Designing against a charged and greasy groove on a tRNA methyltransferase

The target is tRNA (guanine-N(7)-)-methyltransferase, the enzyme that methylates a guanine in tRNA. The site mixes two kinds of chemistry. One part is strongly basic, with Arg10, Arg17, Arg40, Lys146, Arg148 and Arg152 all within reach. Close by lie greasy and aromatic surfaces: Leu30, Leu34, Phe95, Ile96, Pro118 and Trp144. A binder has to offer acid to the first and hydrophobic bulk to the second, without putting either in the wrong place.

The structures and effects on binding described here all come from a prediction model; they are reasonable guesses, and nothing has been measured.

Target sequence: MSEFDPNPPRRNFYGRRHGKTLRQSQKGYLSEDLGSLRPRGITVQENPERKPVAPSTIFGDDRPVWLEVGFGGGEHMVHMAARYPEIGIIGCEPFINGVAMLLGKIRAAGVENVSVHPGDARDLMDVLPDASIDKAFLNYPDPWPKARHHRRRFVTPEHLIPLARVMKPGAEFRVATDIPDYVRQTLEEVPQAGFDLVAEGPQAWEDWPSTRYEQKALREGRVPHYVTFRRRS

The starting binder is an 80-residue minibinder built mainly from two long helices. Helix 1 lays Met18, Tyr22, Ile25 and Tyr28 along the greasy surface. Helix 2 sends Asp48, Asp49, Asp53 and Glu56 to the basic residues, sets Tyr52 against Trp144 and His149, and places Met66 and Phe70 near Leu34 and Pro118.

Starting binder sequence: QRDMSEAEILRIMIELLMAMLYELIEMYAIIMDKIEEAEDDDDDDDDDDELYDELEELNEISQEVMGIYFVFQMELEERQ

Computed backbone of the complex, before any changes:
């Protein structure tokens, strides 16, 4: 039986949101809005001793806090922030194009319960206290399709062990991807890092926003897969 | 004979750093297009290793530029 194709045809590596020209207004948001929306003390430049940065210092109270790893252009992050105004959402995105796009969406939606880290998630996870995150999302992560590059994927011990540390016992970790081999690695690696598989399949979560990326994936014959994990007690 | 103030120097540096960030965005898009083309070519897997290394280096440079931009922006705010 060999009907599984681990490397199905794709339009491009980051076909979703990467590489698009920013509007002039989006470029302006980087200089005007990001400074007040970013968490302080996250990078080694700002915090060389890596002192803890509690989410309560970011949002000013003890509200539940969610982490979105690799928010891309921010469509999911803004949707969740608007849907759950009582939740604080911290997003990480190393690529400045995505950050600028999210800032525009934040302004348009008027959401205030967000914090935007323009960098690698590990910067943030290094300084977050143990068991400080109530939910995490990994949506359409970089696929790294060739086997020699799978070590670069987020679903590896280098990223998953710190993620498990910062997440509360019982907290939910959601993974969405349209890359079959990424699904395989997710199901293999995440449980080994301190998570229990709760559910997986083609059915999205009730509060999942329909996105342009997802619609494009479906038109191109790729099938989204949605996986729910729970941080093991 | 006019000497530039520290605030005027900071504003120029901030503008240059933002312009650098915009160029890094364009370079990133170019590298990603090359990676996509290399991934479509089944008979040369080694060529994209250099492209991924360039992408990592570009990301590191972008993070450094962003960090310096924030430091200068905060210094400018303190002088106002």
């Amino acid at each position: 039986m060999s009907e599984f194709d681990p490397n199905p045809p794709r339009r491009n590596f980051y076909g979703r949101r990467h590489g698009k020209t920013l509007r002039q207004s989006q470029k302006g948001y980087l200089s005007e809005d990001l400074g007040s929306l970013r968490p302080r003390g996250i990078t080694v430049q700002e915090n060389p001793e890596r002192k803890p940065v509690a989410p309560s210092t970011i949002f000013g109270d003890d509200r539940p806090v969610w982490l979105e790893v690799g928010f891309g252009g921010g469509e999911h992050m803004v949707h969740m922030a608007a849907r759950y105004p009582e939740i604080g959402i911290i997003g990480c995105e190393p690529f400045i194009n995505g950050v600028a796009m999210l800032l525009g969406k934040i302004r348009a939606a008027g959401v205030e319960n967000v914090s935007v880290h323009p960098g690698d998630a590990r910067d943030l996870m290094d300084v977050l206290p143990d068991a400080s995150i109530d939910k995490a999302f990994l949506n359409y992560p970089d696929p790294w399709p060739k086997a020699r590059h799978h070590r670069r994927r987020f679903v590896t011990p280098e990223h998953l062990i710190p993620l498990a540390r910062v997440m509360k016992p019982g907290a939910e970790f959601r993974v969405a991807t349209d890359i079959p081999d990424y699904v395989r690695q997710t199901l293999e690696e995440v449980p080994q890092a301190g998570f229990d598989l709760v559910a997986e399949g083609p059915q999205a979560w009730e509060d999942w926003p329909s996105t342009r990326y997802e619609q494009k994936a479906l038109r191109e014959g790729r099938v989204p897969h949605y996986v729910t994990f729970r941080r093991r007690s | 004979q006019r000497d530039m103030s520290e605030a005027e120097i900071l504003r120029i540096m901030i503008e240059l750093l933002m312009a650098m960030l915009y160029e890094l965005i364009e370079m990133y898009a170019i590298i990603m297009d090359k990676i996509e083309e290399a991934e479509d070519d089944d008979d040369d897997d080694d060529d994209d290793d250099e492209l991924y290394d360039e992408l990592e280096e570009l990301n590191e440079i972008s993070q450094e530029v962003m960090g310096i931009y924030f430091v200068f922006q905060m210094e400018l705010e303190e002088r106002q």

Each round below makes one or more substitutions in the best design so far, the incumbent.

1. This round combines E64R and Q73H, both on helix 2. Glu64 sits at the edge of the interface, only grazing the target's Gln45, and Gln73 has a similarly faint touch on Ser31. The pair is predicted to be beneficial, so both substitutions carry forward. Arg64 still only grazes Gln45, and His73 has no lasting contact. Elsewhere, the binder's Tyr52 now reaches Arg10 while Phe70 loses Pro118. These contacts do not explain the gain.

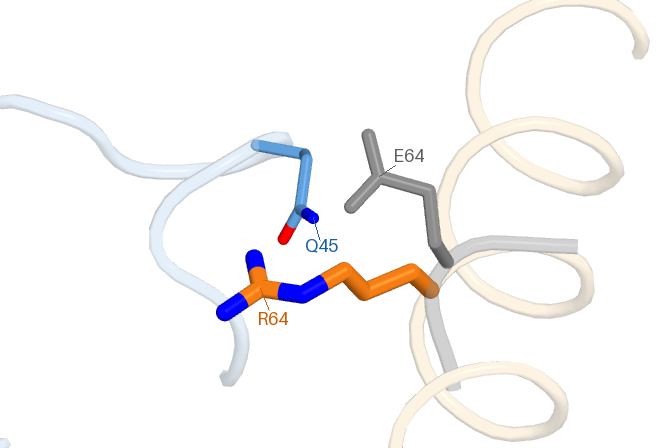
E64R beside the target's Gln45, with the old side chain in gray, the new one in orange and the target in blue. Throughout, dashed lines are the polar contacts of just the one model drawn; the description keeps to bonds found in a majority of the models.

2. On helix 1, I25T and M27E are tried together. Ile25 rests against the target's Leu22 and Ile96, while Met27 has no settled partner. The new design is a better predicted binder and becomes the incumbent. Thr25 keeps Ile96 but gives up Leu22, and Glu27 still meets nothing. The whole binder shifts: Tyr22 now reaches Leu22 and Leu30, and Glu39 reaches Pro145, while Met18 loses Ser31 and Met32 loses Tyr14. The improvement may come from this resettling rather than from either new side chain, and the two cannot be separated.

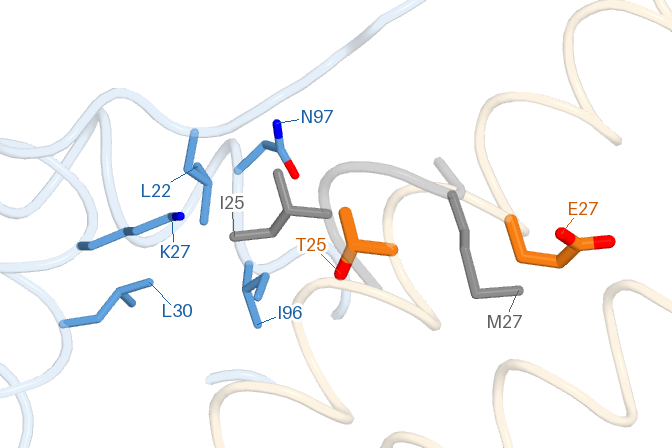
I25T and M27E, with the target's Leu22, Lys27, Leu30, Ile96 and Asn97.

3. Four substitutions on helix 2 arrive at once: Y52N, D53H, Y69Q and E77R. Tyr52 lies against Trp144, His149 and Arg152; Asp53 forms a salt bridge with Arg152; Tyr69 lightly meets Leu30 and Ser31; and Glu77 pairs with Arg40. Together they are predicted to bind much worse, and the incumbent stays. The model no longer places the binder with confidence, so there are no new contacts to read. A likely contributor is charge, since two acids that faced arginines are gone and one has become an arginine itself, but the loss of Tyr52's ring could matter just as much.

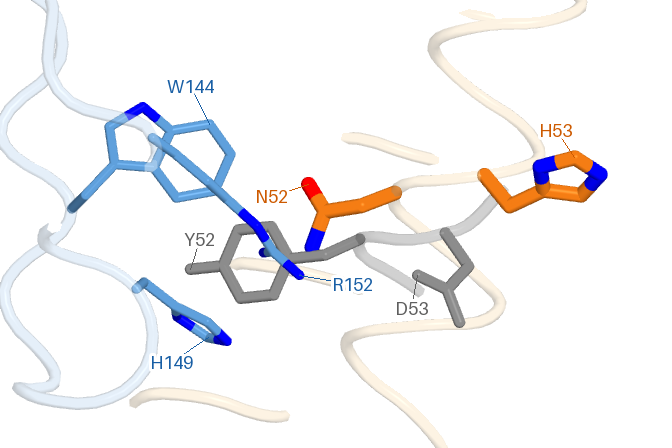
Y52N and D53H, with the target's Trp144, His149 and Arg152.

4. Y22I on helix 1 is paired with S62N on helix 2. Tyr22 covers Leu22, Lys27 and Leu30, whereas Ser62 has no lasting contact. The pair is expected to hurt, and neither substitution is kept. Ile22 holds Leu22 and Lys27 but loses Leu30. Asn62 gains a hydrogen bond to the backbone of Pro94 and a contact with Phe95, yet these do not rescue the design. The smaller side chain at position 22 may cover less of the greasy surface, though this round cannot separate it from S62N.

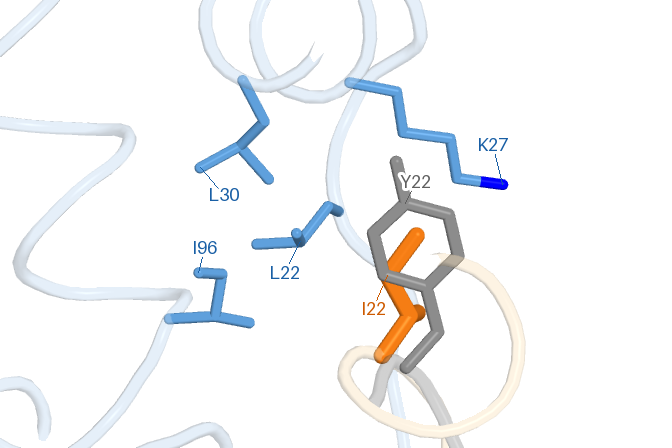
Y22I, with the target's Leu22, Lys27, Leu30 and Ile96.

5. Y52S returns to the tyrosine that leans on Trp144, His149 and Arg152, this time alongside Q63N. Gln63 makes only faint contact with Gln45, Asp120 and Asp123. This design is a poorer predicted binder, and the incumbent holds. Ser52 still meets His149 and hydrogen-bonds to Arg152, but it no longer reaches Trp144, which the binder's Leu55 now touches instead. Asn63 remains a light contact. Serine has no aromatic surface to set against tryptophan, which may account for much of the loss.

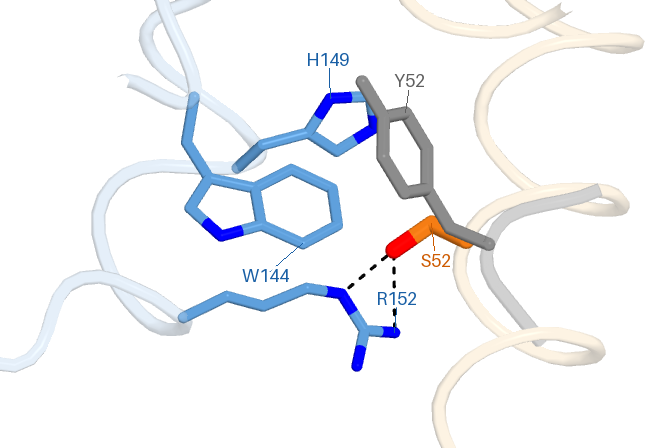
Y52S, with the target's Trp144, His149 and Arg152.

6. The next two substitutions are A38F, near the end of helix 1, and I68K on helix 2. Ala38 has no settled target contact, and Ile68 only brushes Gln45. The change is predicted to be deleterious, so both are dropped. Phe38 finds no partner on the target, while at position 68 the backbone, not the new lysine side chain, hydrogen-bonds to Gln45. One possibility is that a large greasy residue with nothing to cover is a burden, but the contacts do not settle it.

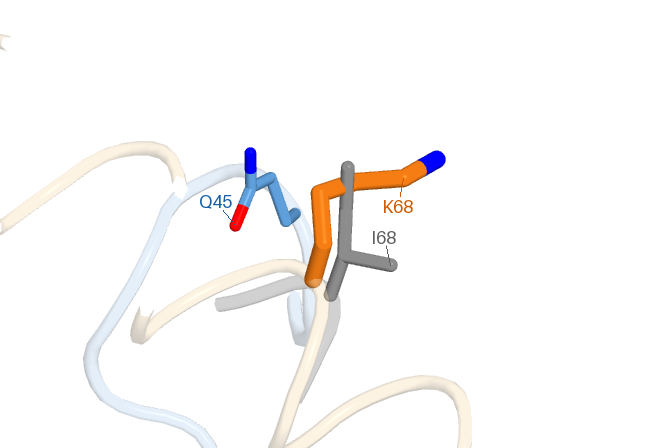
I68K, beside the target's Gln45.

7. L21Y and Y52L put a tyrosine on helix 1 and remove one from helix 2. Leu21 lies against Ile96; Tyr52 has its usual partners, Trp144, His149 and Arg152. The swap is predicted to bind worse, and the incumbent is unchanged. Tyr21 keeps Ile96 and adds a hydrogen bond to the backbone of Pro94. Leu52 keeps Trp144 and His149 but loses Arg152, while Met18 lets go of Leu30. Leucine is greasy but not aromatic, so it may be a weaker match for this part of the target, although L21Y could share the blame.

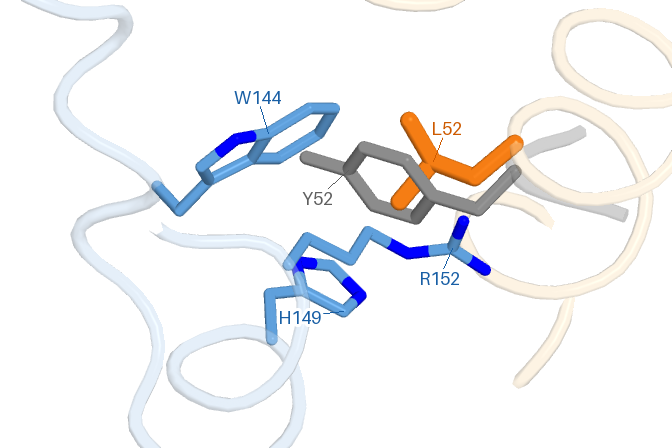
Y52L, with the target's Trp144, His149 and Arg152.

8. Here Y22R joins D48E. Tyr22 sits on Leu22, Lys27 and Leu30, and Asp48 forms salt bridges with Lys146 and Arg148. The combination is a much poorer predicted binder, and the incumbent stays. Confidence in the binder's placement is lost, leaving no reliable contacts for Arg22 or Glu48. Since D48E preserves the negative charge, the likelier problem is Arg22, which would bring positive charge toward Lys27 and a greasy surface.

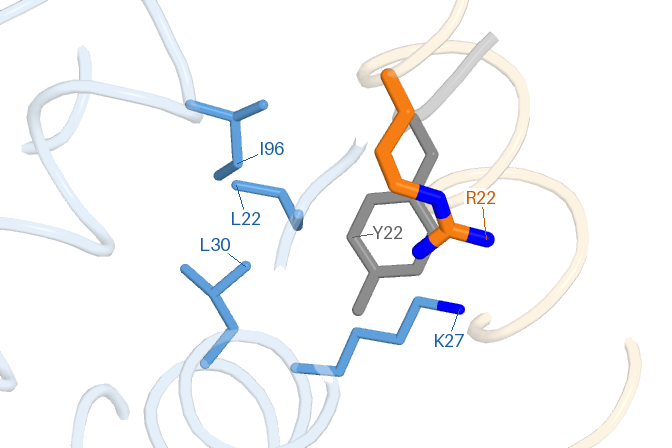
Y22R, with the target's Leu22, Lys27, Leu30 and Ile96.

9. Four substitutions come together: M32Q on helix 1, and D47L, D48E and M74T on helix 2. Met32 and Asp47 have no lasting target contacts, Asp48 pairs with Lys146 and Arg148, and Met74 rests on Arg40. This design is predicted to bind better, and all four changes join the incumbent. Gln32 now touches His18 and hydrogen-bonds to its backbone. Glu48 keeps both salt bridges and also lies against Lys146, Thr74 trades Arg40 for a hydrogen bond to Arg38, and Leu47 still touches nothing. Elsewhere, Asp33 gains a salt bridge with Arg17. Added polar and charged contacts are a reasonable explanation, but no single substitution can claim the credit.

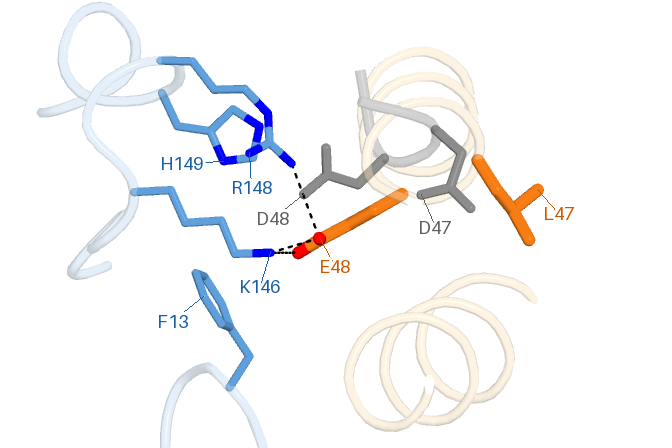
D48E and D47L, with the target's Phe13, Lys146, Arg148 and His149.

10. Starting from that new incumbent, this round makes Y22Q, Q32Y, Y52K and Q63Y. Tyr22 covers Leu22 and Lys27, Gln32 holds His18, and Tyr52 now nestles among Phe13, Tyr14, Trp144 and His149. Gln63 makes only light contacts, including Pro118 and Asp120. The set is predicted to be strongly deleterious, and none of it is kept. The model again loses a confident placement. Y52K probably contributes, because it replaces an aromatic ring with positive charge in a basic neighborhood, but four simultaneous changes leave the cause open.

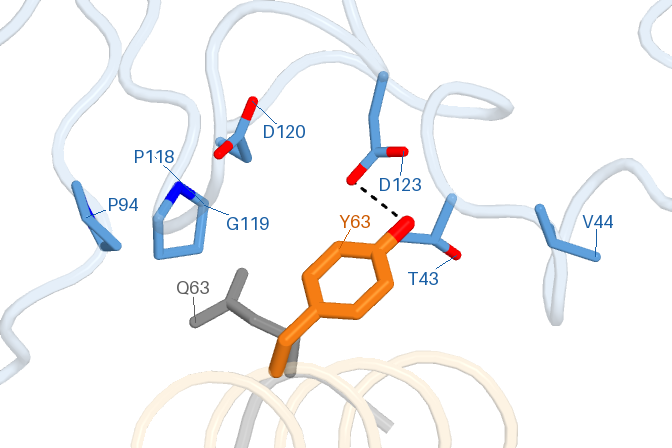
Q63Y, with the target's Thr43, Val44, Pro94, Pro118, Gly119, Asp120 and Asp123.

11. M18I and K34E both fall on helix 1. Met18 rests on Leu30, and Lys34 has no steady partner. The result is a much poorer predicted binder, so the incumbent remains. Ile18 keeps Leu30 and adds Ser31, and Glu34 now touches Tyr14, so the local contacts look no worse. The binder as a whole has moved, however, with Thr25 reaching Asn97 and Met66 reaching Ile96. The contacts do not explain the size of the drop.

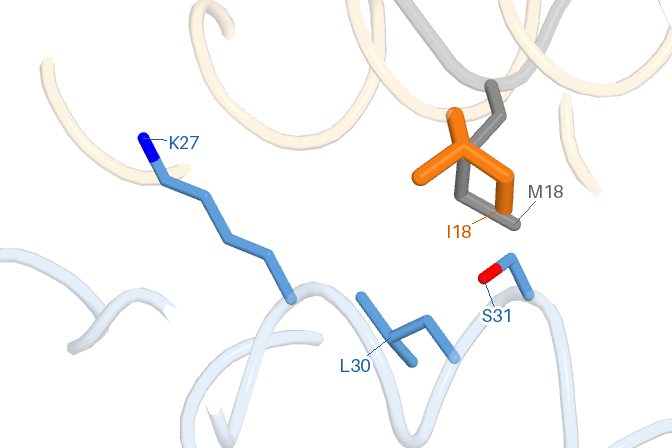
M18I, with the target's Lys27, Leu30 and Ser31.

12. M18I appears again, now with F70L on helix 2. Met18 still begins on Leu30, while Phe70 spans Leu34, Arg38, Glu46 and Pro118. This pair is also expected to hurt badly, and it is not carried forward. Ile18 touches Lys27 and Leu30. Leu70 keeps Arg38 and Pro118, with a backbone hydrogen bond to Arg38, but loses Leu34 and Glu46. The binder shifts once more, and Ala29 leaves Gly19. Leucine's smaller side chain may cover less than phenylalanine did, but M18I is present in both of these poor designs and is equally suspect.

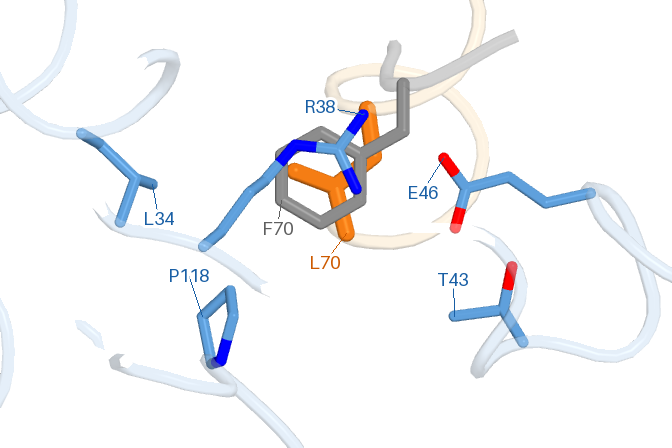
F70L, with the target's Leu34, Arg38, Thr43, Glu46 and Pro118.

13. E26I, E36D, E56D and V71T change four positions across both helices. Glu26 only skims Gly19 and Thr21. Glu36 bridges to Arg10 and Arg17 and lies against Asn12, Glu56 pairs with Arg152, and Val71 covers Gln45 and Glu46. The group is predicted to bind far worse, leaving the incumbent in place. Asp36 loses all its steady contacts, and Asp33 also lets go of Arg17. Asp56, by contrast, keeps its salt bridge, while Thr71 only grazes its former partners. The shorter acid at position 36 may fall short of the arginines, though the other changes may add to the damage.

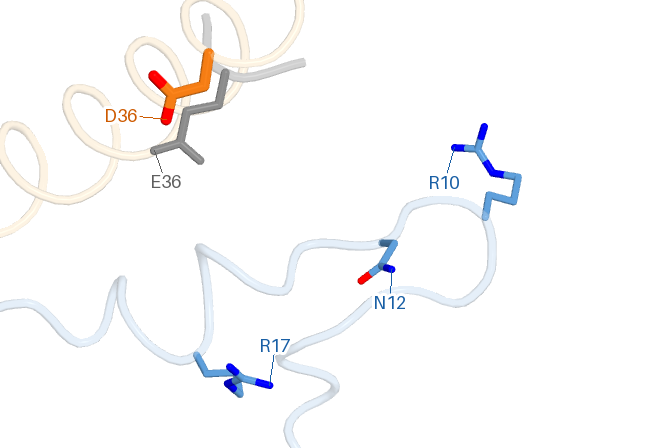
E36D, with the target's Arg10, Asn12 and Arg17.

14. Y22I is tried in the newer incumbent, together with D46E. Tyr22 rests on Leu22 and Lys27; Asp46, on helix 2, has no lasting contact. The pair is predicted to be neutral, and the incumbent is retained. Ile22 keeps both of the tyrosine's partners, Glu46 still finds none, and His73 picks up Gly35. The preserved greasy contact fits the lack of change.

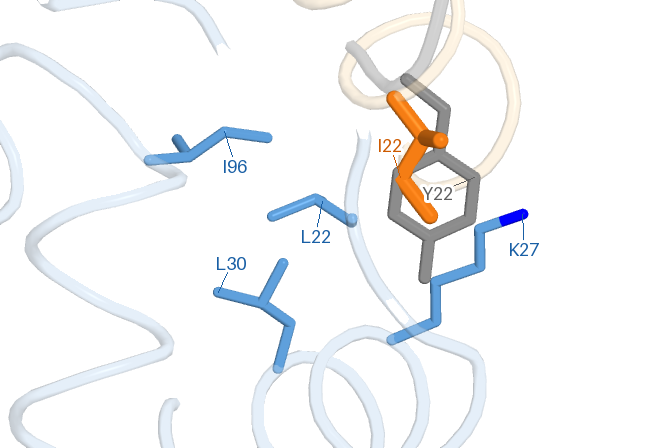
Y22I in the newer design, with the target's Leu22, Lys27, Leu30 and Ile96.

15. E39R reverses a charge near the end of helix 1, accompanied by D46E. Glu39 makes only slight contact with Arg11, Asn12 and Phe13, and Asp46 has no settled partner. Predicted binding is about the same, and neither substitution is adopted. Arg39 now sits near Lys146, a like-charged neighbor, and Met66 loses Leu34. That repulsion might have been expected to cost more, but Glu39 was contributing little contact to begin with.

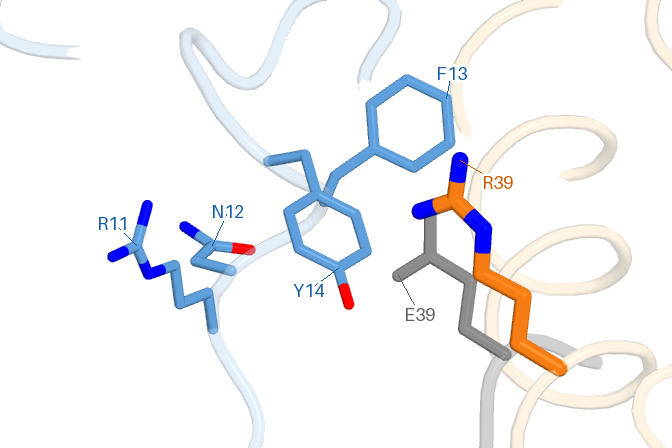
E39R, with the target's Arg11, Asn12, Phe13 and Tyr14.

16. Y22I is next combined with D42I in the loop between the helices. Tyr22 again covers Leu22 and Lys27, while Asp42 meets nothing on the target. This too is expected to be neutral, and the incumbent stands. Ile22 keeps the same two partners, and Ile42 remains without one, which fits the flat result.

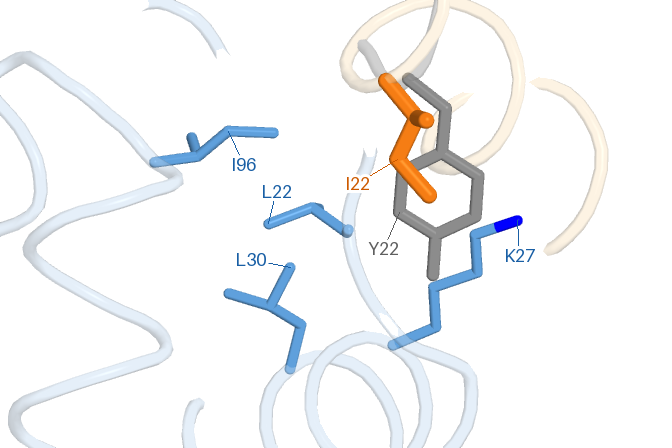
Y22I from the pairing with D42I, with the target's Leu22, Lys27, Leu30 and Ile96.

The best design overall is the one from round 9. It carries E64R, Q73H, I25T, M27E, M32Q, D47L, D48E and M74T, and it is a much better predicted binder than the start.

Final binder sequence: QRDMSEAEILRIMIELLMAMLYELTEEYAIIQDKIEEAEDDDDDDDLEDELYDELEELNEISQRVMGIYFVFHTELEERQ

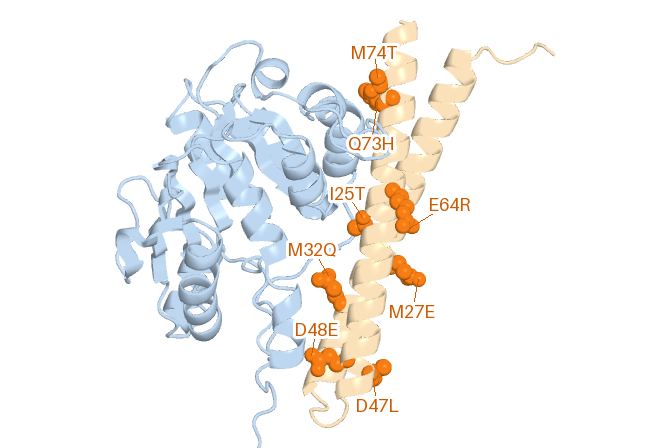
The whole final complex, with the target in pale blue, the binder in pale orange and the side chains that differ from the start as orange spheres.

What does this target want from a binder? The predictions favor acids facing its basic residues. In the final model, Asp45, Glu48 and Asp49 meet Lys146 and Arg148, Asp53 and Glu56 meet Arg152, Asp33 and Glu36 meet Arg17, and Glu77 meets Arg40. Length may matter at position 36, where the shorter acid loses its contacts, whereas position 56 keeps its salt bridge with either acid.

Position 52 favors tyrosine, set among Phe13, Tyr14, Trp144 and His149. Asparagine, serine, leucine and lysine there all appear in poorer predicted designs, though always alongside other changes. Position 22 favors a greasy side chain over Leu22 and Lys27. Isoleucine is neutral in the later design, although an earlier pairing with S62N is worse, and the sets containing arginine or glutamine do badly.

Methionine at 18 and phenylalanine at 70 look worth keeping, with the caution that neither was changed alone. At position 32, a polar glutamine that can reach His18 belongs to the best design. The things to avoid are positive charge at the heart of the basic patch, the loss of tyrosine at 52, and bundles of changes at several contact positions at once, which can fail badly without showing which one was to blame.